# A helical minibinder against a DUF2834 domain-containing protein

The binder covered a largely helical surface of the target, a DUF2834 domain-containing protein from Sar. Aromatic and aliphatic side chains made up most of this surface, with a cluster of charged residues and histidines to one side. Every effect described here was computed, with outcomes decided from predicted structures and not by experiment.

Target sequence: MSISILQAGPAIMYGGLALGLGYGTFVREKEPSWKMPAIISAGFFCFTAFTVYQEGLLGVIPNHTSNYWGNQVWYDLLYSVGLFWFALVQRAKKVGMPLLPWFIYVICTASIGGLHMYARILHLEEEKGKRDDGPVNANSGLL

Starting binder, 85 residues: GLMEEALELLKELIEKGDDSSQMMIGDVVEIIVFQILIEKYEEELKNGPPNPDEVRAVISFFKLLQGTLIVMLEDDLAAEAAANN

The two are predicted to dock like this:
């Protein structure tokens, strides 16, 4: 019995998600480096570009409209996008990100845009923290 | 053109190599990939596809995303220039 990448990939990614969430929840004390969501977004963008090149963009339609499970996955995607958008958008505002381009990008690319947005937020927050770490304001959040 | 400008900027960002440049490399690579996809589908349109309106819609979608990424990249470049002055 051979196992194709289409069969194995989803299980590997599910296991990877569970381990990643477990690590982030029970081991780490901080949010990830901006590079973590950036690399995941870039990898998924590459896979998505490959999928579009091989199967065409409009192949997405029958994959989500042919049965109730196709609908369910589509709705799960939409709710997940809404969830992370509202979890992130105020942080994006605080760091001065141009919201309309990011809105378009996220609406069109879902988690690719969402991970990219999160990476950008983390990067800009880190840069702001460096500028705010003058002698007087250093570690002001310790207390 | 756009491809030549993007490749030159990519070279400059790779040579600079700091965190801000690394962040922008992703945007530039995405712009380049969308250009490749646009050119592929524009060539398909020239070859008389059975569904030309669908091909045009796909091209428009890629151009929208590419344009959006260019706006985001220009914002990043302006912020970098301001930070260095």
């Amino acid at each position: 019995m051979s196992i194709s990448i289409l069969q194995a990939g989803p299980a590997i990614m599910y296991g990877g998600l569970a381990l990643g969430l477990g690590y982030g929840t029970f081991v780490r004390e901080k949010e990830p480096s901006w590079k973590m969501p950036a690399i995941i977004s870039a990898g998924f963008f590459c896979f998505t570009a490959f999928t579009v090149y091989q199967e065409g963009l409009l192949g997405v339609i029958p994959n989500h409209t042919s049965n109730y499970w196709g609908n369910q996955v589509w709705y799960d995607l939409l709710y997940s996008v809404g969830l992370f958008w509202f979890a992130l958008v105020q942080r994006a505002k605080k760091v001065g990100m141009p919201l309309l381009p990011w809105f378009i990008y996220v609406i069109c690319t879902a988690s690719i845009g969402g991970l990219h947005m999160y990476a950008r937020i983390l990067h800009l927050e880190e840069e702001k923290g460096k500028r705010d770490d003058g002698p007087v304001n250093a570690n002001s959040g310790l207390l | 053109g756009l491809m030549e400008e993007a490749l030159e900027l990519l070279k400059e960002l790779i040579e600079k190599g700091d965190d801000s440049s690394q962040m922008m490399i992703g945007d530039v690579v995405e712009i380049i990939v969308f250009q490749i996809l646009i050119e592929k589908y524009e060539e398909e349109l020239k070859n008389g596809p059975p569904n030309p309106d669908e091909v045009r819609a796909v091209i428009s979608f890629f151009k929208l995303l590419q344009g959006t990424l260019i706006v985001m990249l220009e914002d990043d470049l302006a912020a970098e220039a301001a930070a260095n002055n």

The binder's second helix ran from the target's W34, K35 and H116 past F45 to Y53. Its third helix ran back from the target's L57 and L58, across C108, Y105 and P101, to R120. Each mutant was made from, and compared with, the best design so far, called the template. All edits were in the binder.

## The middle of the interface

E30G was expected to hurt. The binder's glutamate had lain against the target's F45 and hydrogen-bonded to its Y105. Glycine lost that bond and hardly reached F45, which suggests that both the carbon stem and the polar tip of glutamate were useful. Glycine also tends to destabilize helices.

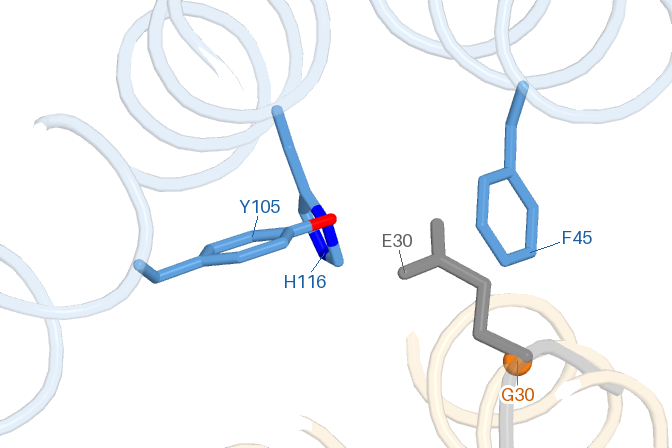
E30G beside the target's F45, Y105 and H116, with the old side chain in gray, the new one in orange and target residues in blue. In every panel, a dashed line is a polar contact in that particular model; the discussion ignores those that don't recur across predictions.

With F61Q, the modelled interface deteriorated. The phenyl ring on the third helix had rested on the target's L57 and C108, whereas glutamine only grazed C108. A flexible, polar side chain was probably a poor cover for this nonpolar patch.

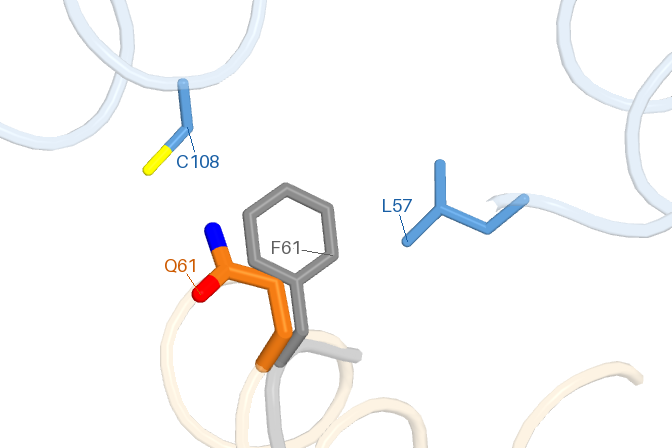
F61Q with the target's L57 and C108.

V33M was also predicted to hurt. Valine and methionine both packed against the target's F45, so the contacts did not explain the difference. The longer chain may have paid for its flexibility without finding another partner.

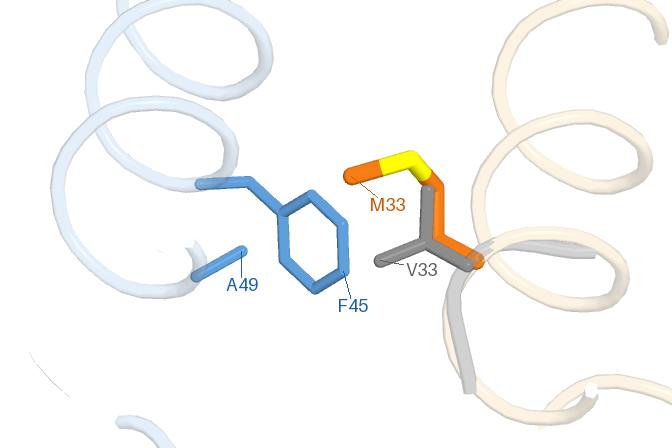
V33M near the target's F45 and A49.

## Around the target's Y53 and L57

The modelled interface deteriorated when K40L and V58A were made together. Leucine kept the lysine's contact with the target's Y53, while alanine held on to the target's L57 but lost L58. Thinner hydrophobic packing is a plausible cause, although neither edit was tested alone.

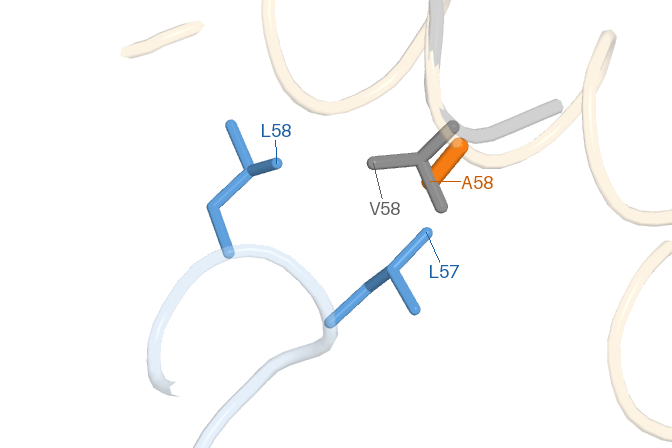
V58A next to the target's L57 and L58.

A mutant combining K40I and F62W was expected to hurt. Isoleucine lost the target's Y53, and the new tryptophan sat on its A49 and V52 instead of L57. The binder's V58 likewise moved from L57 to V52, its E54 left L58 and its L65 left Y105. The larger ring may have disturbed the seating of the third helix, but the lost lysine could also have mattered.

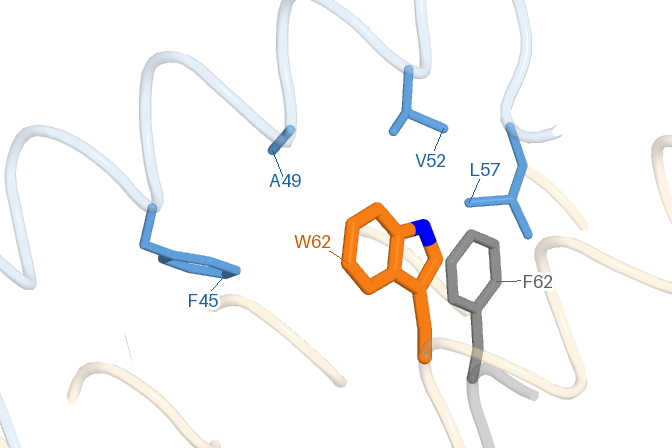
F62W among the target's F45, A49, V52 and L57.

## The target's P98 and F45

D75F left the modelled interface about as good as before, and was not kept. Aspartate and phenylalanine both touched the target's P98, suggesting little preference for charge or ring here. Elsewhere, the binder's D27 gained a salt bridge to the target's R120, while its D76 stopped packing on R120 and its M23 left A119.

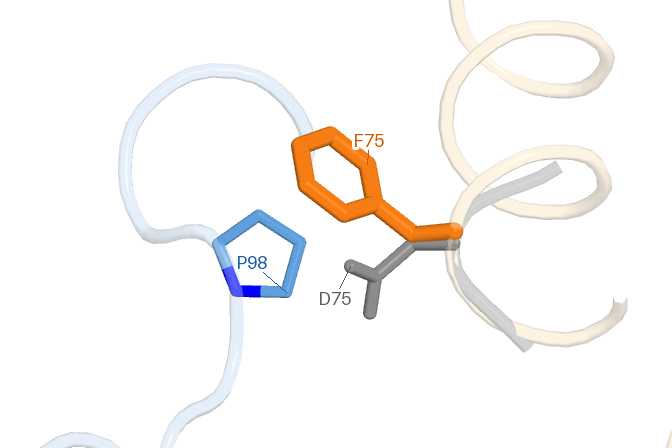
D75F against the target's P98.

E30W with V33W was expected to hurt severely. Both original residues had packed on the target's F45, with the glutamate also bonding to Y105. The mutant could not be placed reliably, so its contacts were unknown. Two tryptophans a helical turn apart may have been too bulky for the site.

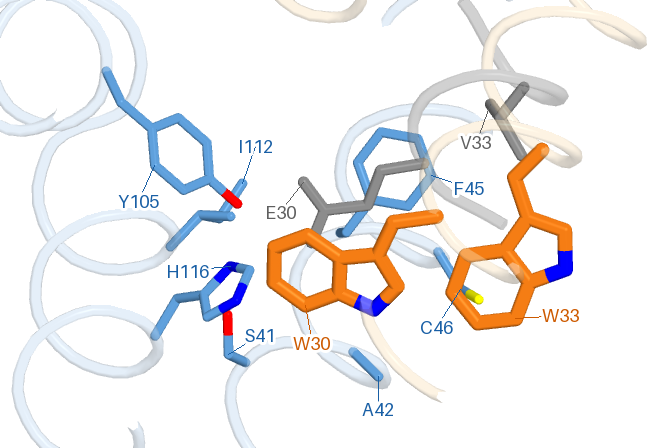
E30W and V33W with target residues including F45, Y105, I112 and H116.

## From the target's W34 to R120

With M23F, the modelled interface improved. Methionine had packed among the target's W34, A119, R120 and H123. Phenylalanine kept the first three and exchanged H123 for H116. A flat, rigid ring probably suited a site lined by aromatic side chains and an arginine's carbon stem. This mutant became the template.

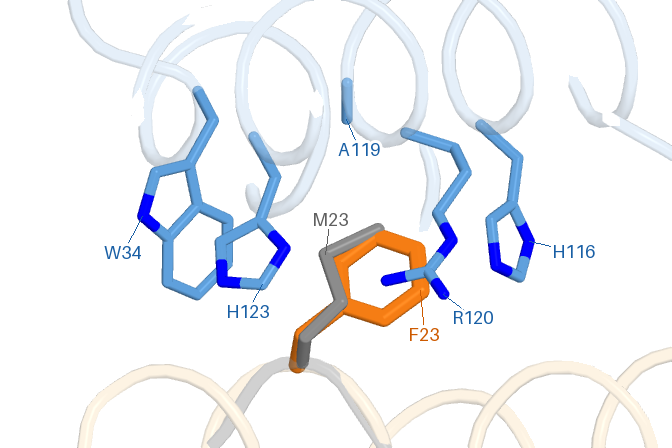
M23F among the target's W34, H116, A119, R120 and H123.

Q22K and E74K together had no clear predicted effect and were left behind. The binder's glutamine had touched the target's W34 and hydrogen-bonded to K35. Lysine gave up both contacts and put a positive charge near K35, with little apparent net cost. Position 74 had no consistent target contact in either form.

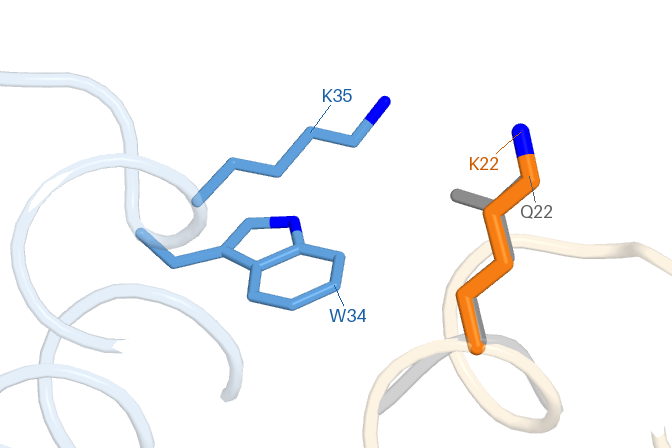
Q22K near the target's W34 and K35.

S60E with D76E was expected to help, and both edits joined F23 in the template. Neither residue at position 60 made steady contact with the target. At 76, glutamate still packed on the target's R120 but lacked the aspartate's salt bridge, so the contacts did not account for the gain. Glutamate favors helices more than serine or aspartate does, which may have contributed, but neither edit can be credited separately.

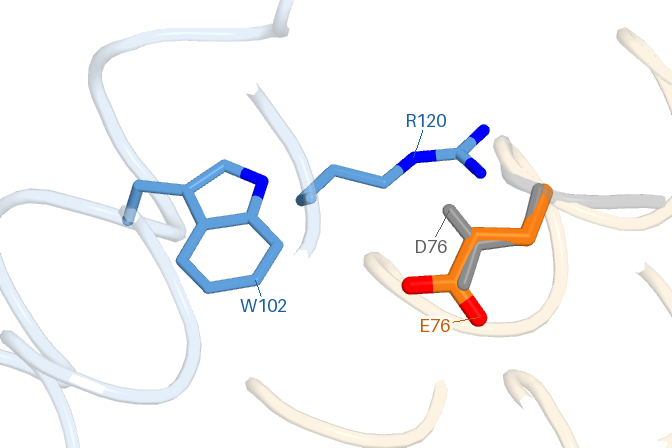
D76E with the target's W102 and R120.

The modelled interface deteriorated sharply with E76Y. Tyrosine kept the glutamate's contact with the target's R120, reached H123 and L124, and hydrogen-bonded to H123. The binder's D27 also paired with R120, and its M72 touched P101. However, its D19 lost the target's W34 and the K35 salt bridge, and its F23 lost H116. Extra local contacts apparently did not make up for those losses and the removal of an acid beside R120.

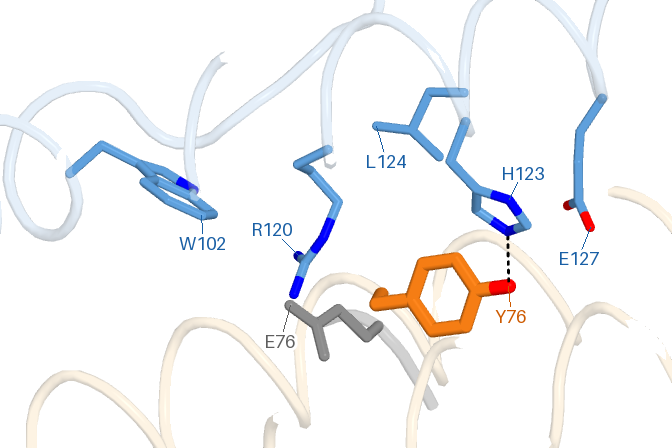
E76Y with target residues including R120, H123 and L124.

D27Q with E76W was expected to do substantial harm. Glutamine merely rested on the target's H116, where aspartate had made a hydrogen bond. Tryptophan still packed on R120, and the binder's M72 replaced V71 against the target's P101. The pair removed two negative charges near R120 and again put a bulky ring at 76, either of which may have been costly.

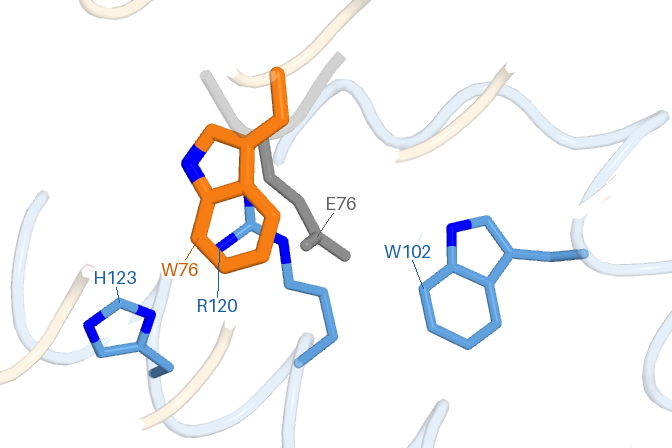
E76W beside the target's W102, R120 and H123.

When D19M was paired with F23I, the modelled interface deteriorated greatly. Methionine kept the target's W34 and reached H123 and E127. It removed the aspartate's unfavorable closeness to the target's E126, but also its salt bridge to K35. Isoleucine kept W34 and R120 and gained H123, while losing H116 and A119. The lost charge pair and the lost ring were both plausible causes.

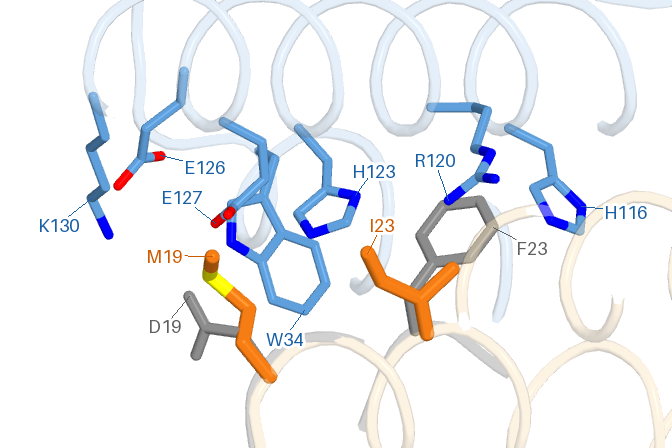
D19M and F23I with target residues including W34, H116, R120, H123 and E127.

## The centre and edges of the site

E30D with E54W was predicted to hurt badly. In this template, the binder's E30 hydrogen-bonded to both the target's Y105 and H116. The shorter aspartate kept Y105 and the packing on F45, but no longer bonded to H116. Tryptophan at 54 touched the target's L58 as glutamate had, while the binder's F62, L64 and L65 lost the target's L57, I104 and Y105, respectively. Either edit might have loosened the third helix in this way.

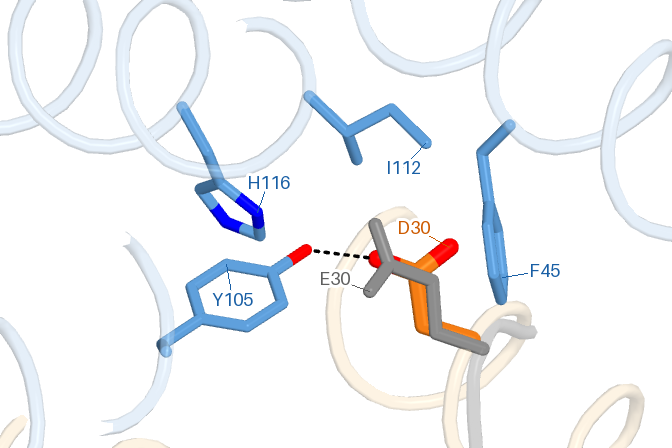
E30D with the target's F45, Y105, I112 and H116.

E80K made no appreciable difference to the modelled interface, and the template stayed as it was. Neither side chain engaged the target consistently, which probably explains why the charge reversal was tolerated.

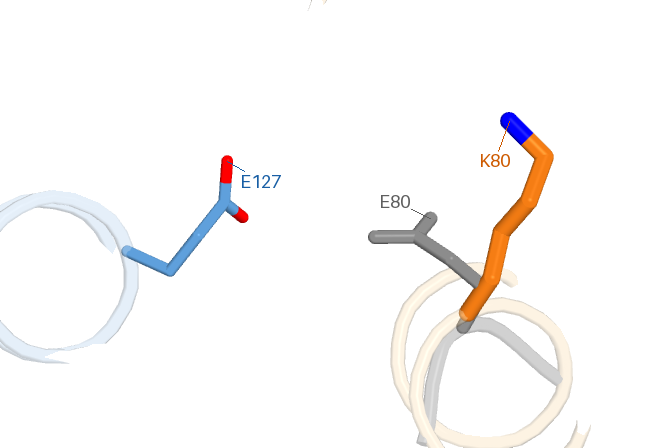
E80K and the target's E127.

## The rings facing the target's W34 and L57

Q22L and F23W together were expected to hurt. Leucine only brushed the target's W34 and K35 and could not make the glutamine's hydrogen bond. Tryptophan touched the same target residues as phenylalanine: W34, H116, A119 and R120. Since lysine at 22 had lost that bond with little consequence, the larger ring may have been the problem, though it was not isolated.

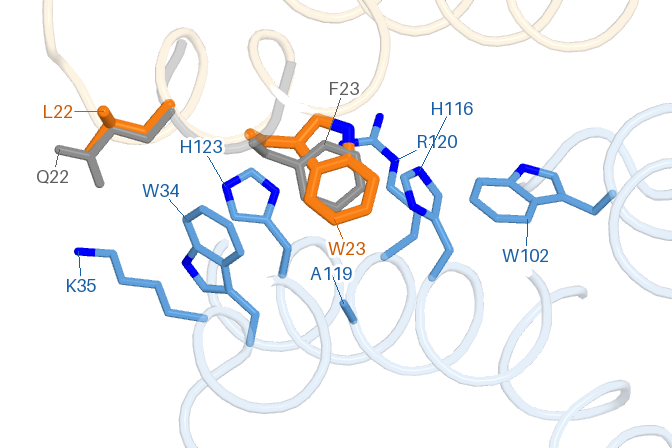
F23W and Q22L with target residues including W34, K35, H116 and R120.

The modelled interface deteriorated with F61Y and F62W. Tyrosine preserved the packing on the target's L57 and C108 and added a hydrogen bond to the C108 backbone. Tryptophan again left L57 for A49 and V52. The binder's V58 also reached V52, and its E54 bonded to the backbone of L57 and L58. Against these gains, the binder's D19 lost its salt bridge to K35, F23 lost H116 and K40 lost Y53. The changes were spread widely, suggesting that the whole binder had shifted.

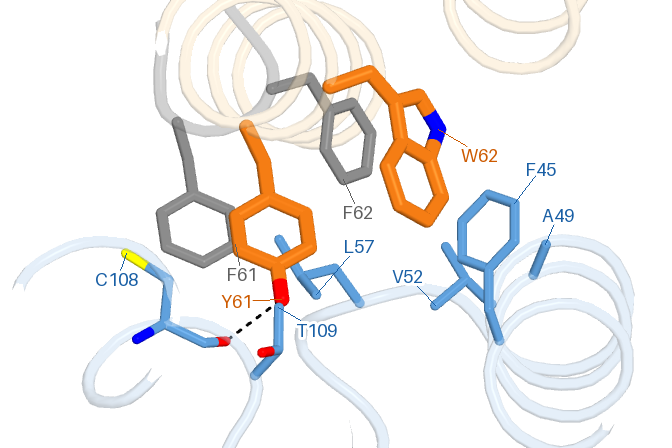
F61Y and F62W with target residues including A49, V52, L57 and C108.

Q22N was expected neither to help nor to hurt, and was not carried forward. The shorter amide lost the hydrogen bond to the target's K35 and barely reached W34. The binder's D19 gained a hydrogen bond to W34, perhaps compensating.

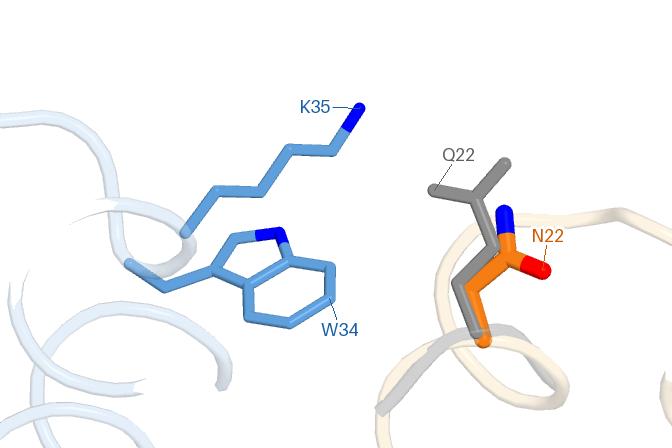
Q22N beside the target's W34 and K35.

## The complete interface

The best design carried M23F, S60E and D76E. Its modelled interface was greatly improved over the start and was predicted with confidence.

Final binder: GLMEEALELLKELIEKGDDSSQFMIGDVVEIIVFQILIEKYEEELKNGPPNPDEVRAVIEFFKLLQGTLIVMLEDELAAEAAANN

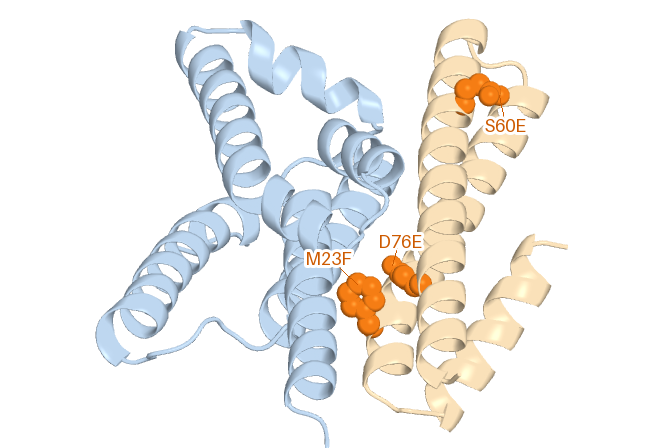
The final complex, with the target in pale blue, the binder in pale orange and the side chains that differ from the start as orange spheres.

The predictions favored a nonpolar third-helix face, with the binder's V58, F61, F62 and L65 covering the target from L57 and L58 to Y105 and C108. On the second helix, they favored phenylalanine at 23 between the target's W34 and H116, and a compact valine at 33 against F45. Glutamate at 30 had the reach to bond to both the target's Y105 and H116.

The charged side appeared to want acids: the binder's D19 at the target's K35, D27 at H116 and E76 beside R120. The evidence for D19 and D27 came from paired edits, as did that for keeping K40 against the target's Y53. Binder positions 22, 74, 75 and 80 tolerated some change.

The predictions argued against glycine at 30, methionine at 33, glutamine at 61 and large aromatics at 76. Every mutant that introduced tryptophan fared worse, though each carried a second edit. On this surface, added bulk and new contacts were a poor trade when established contacts were lost elsewhere.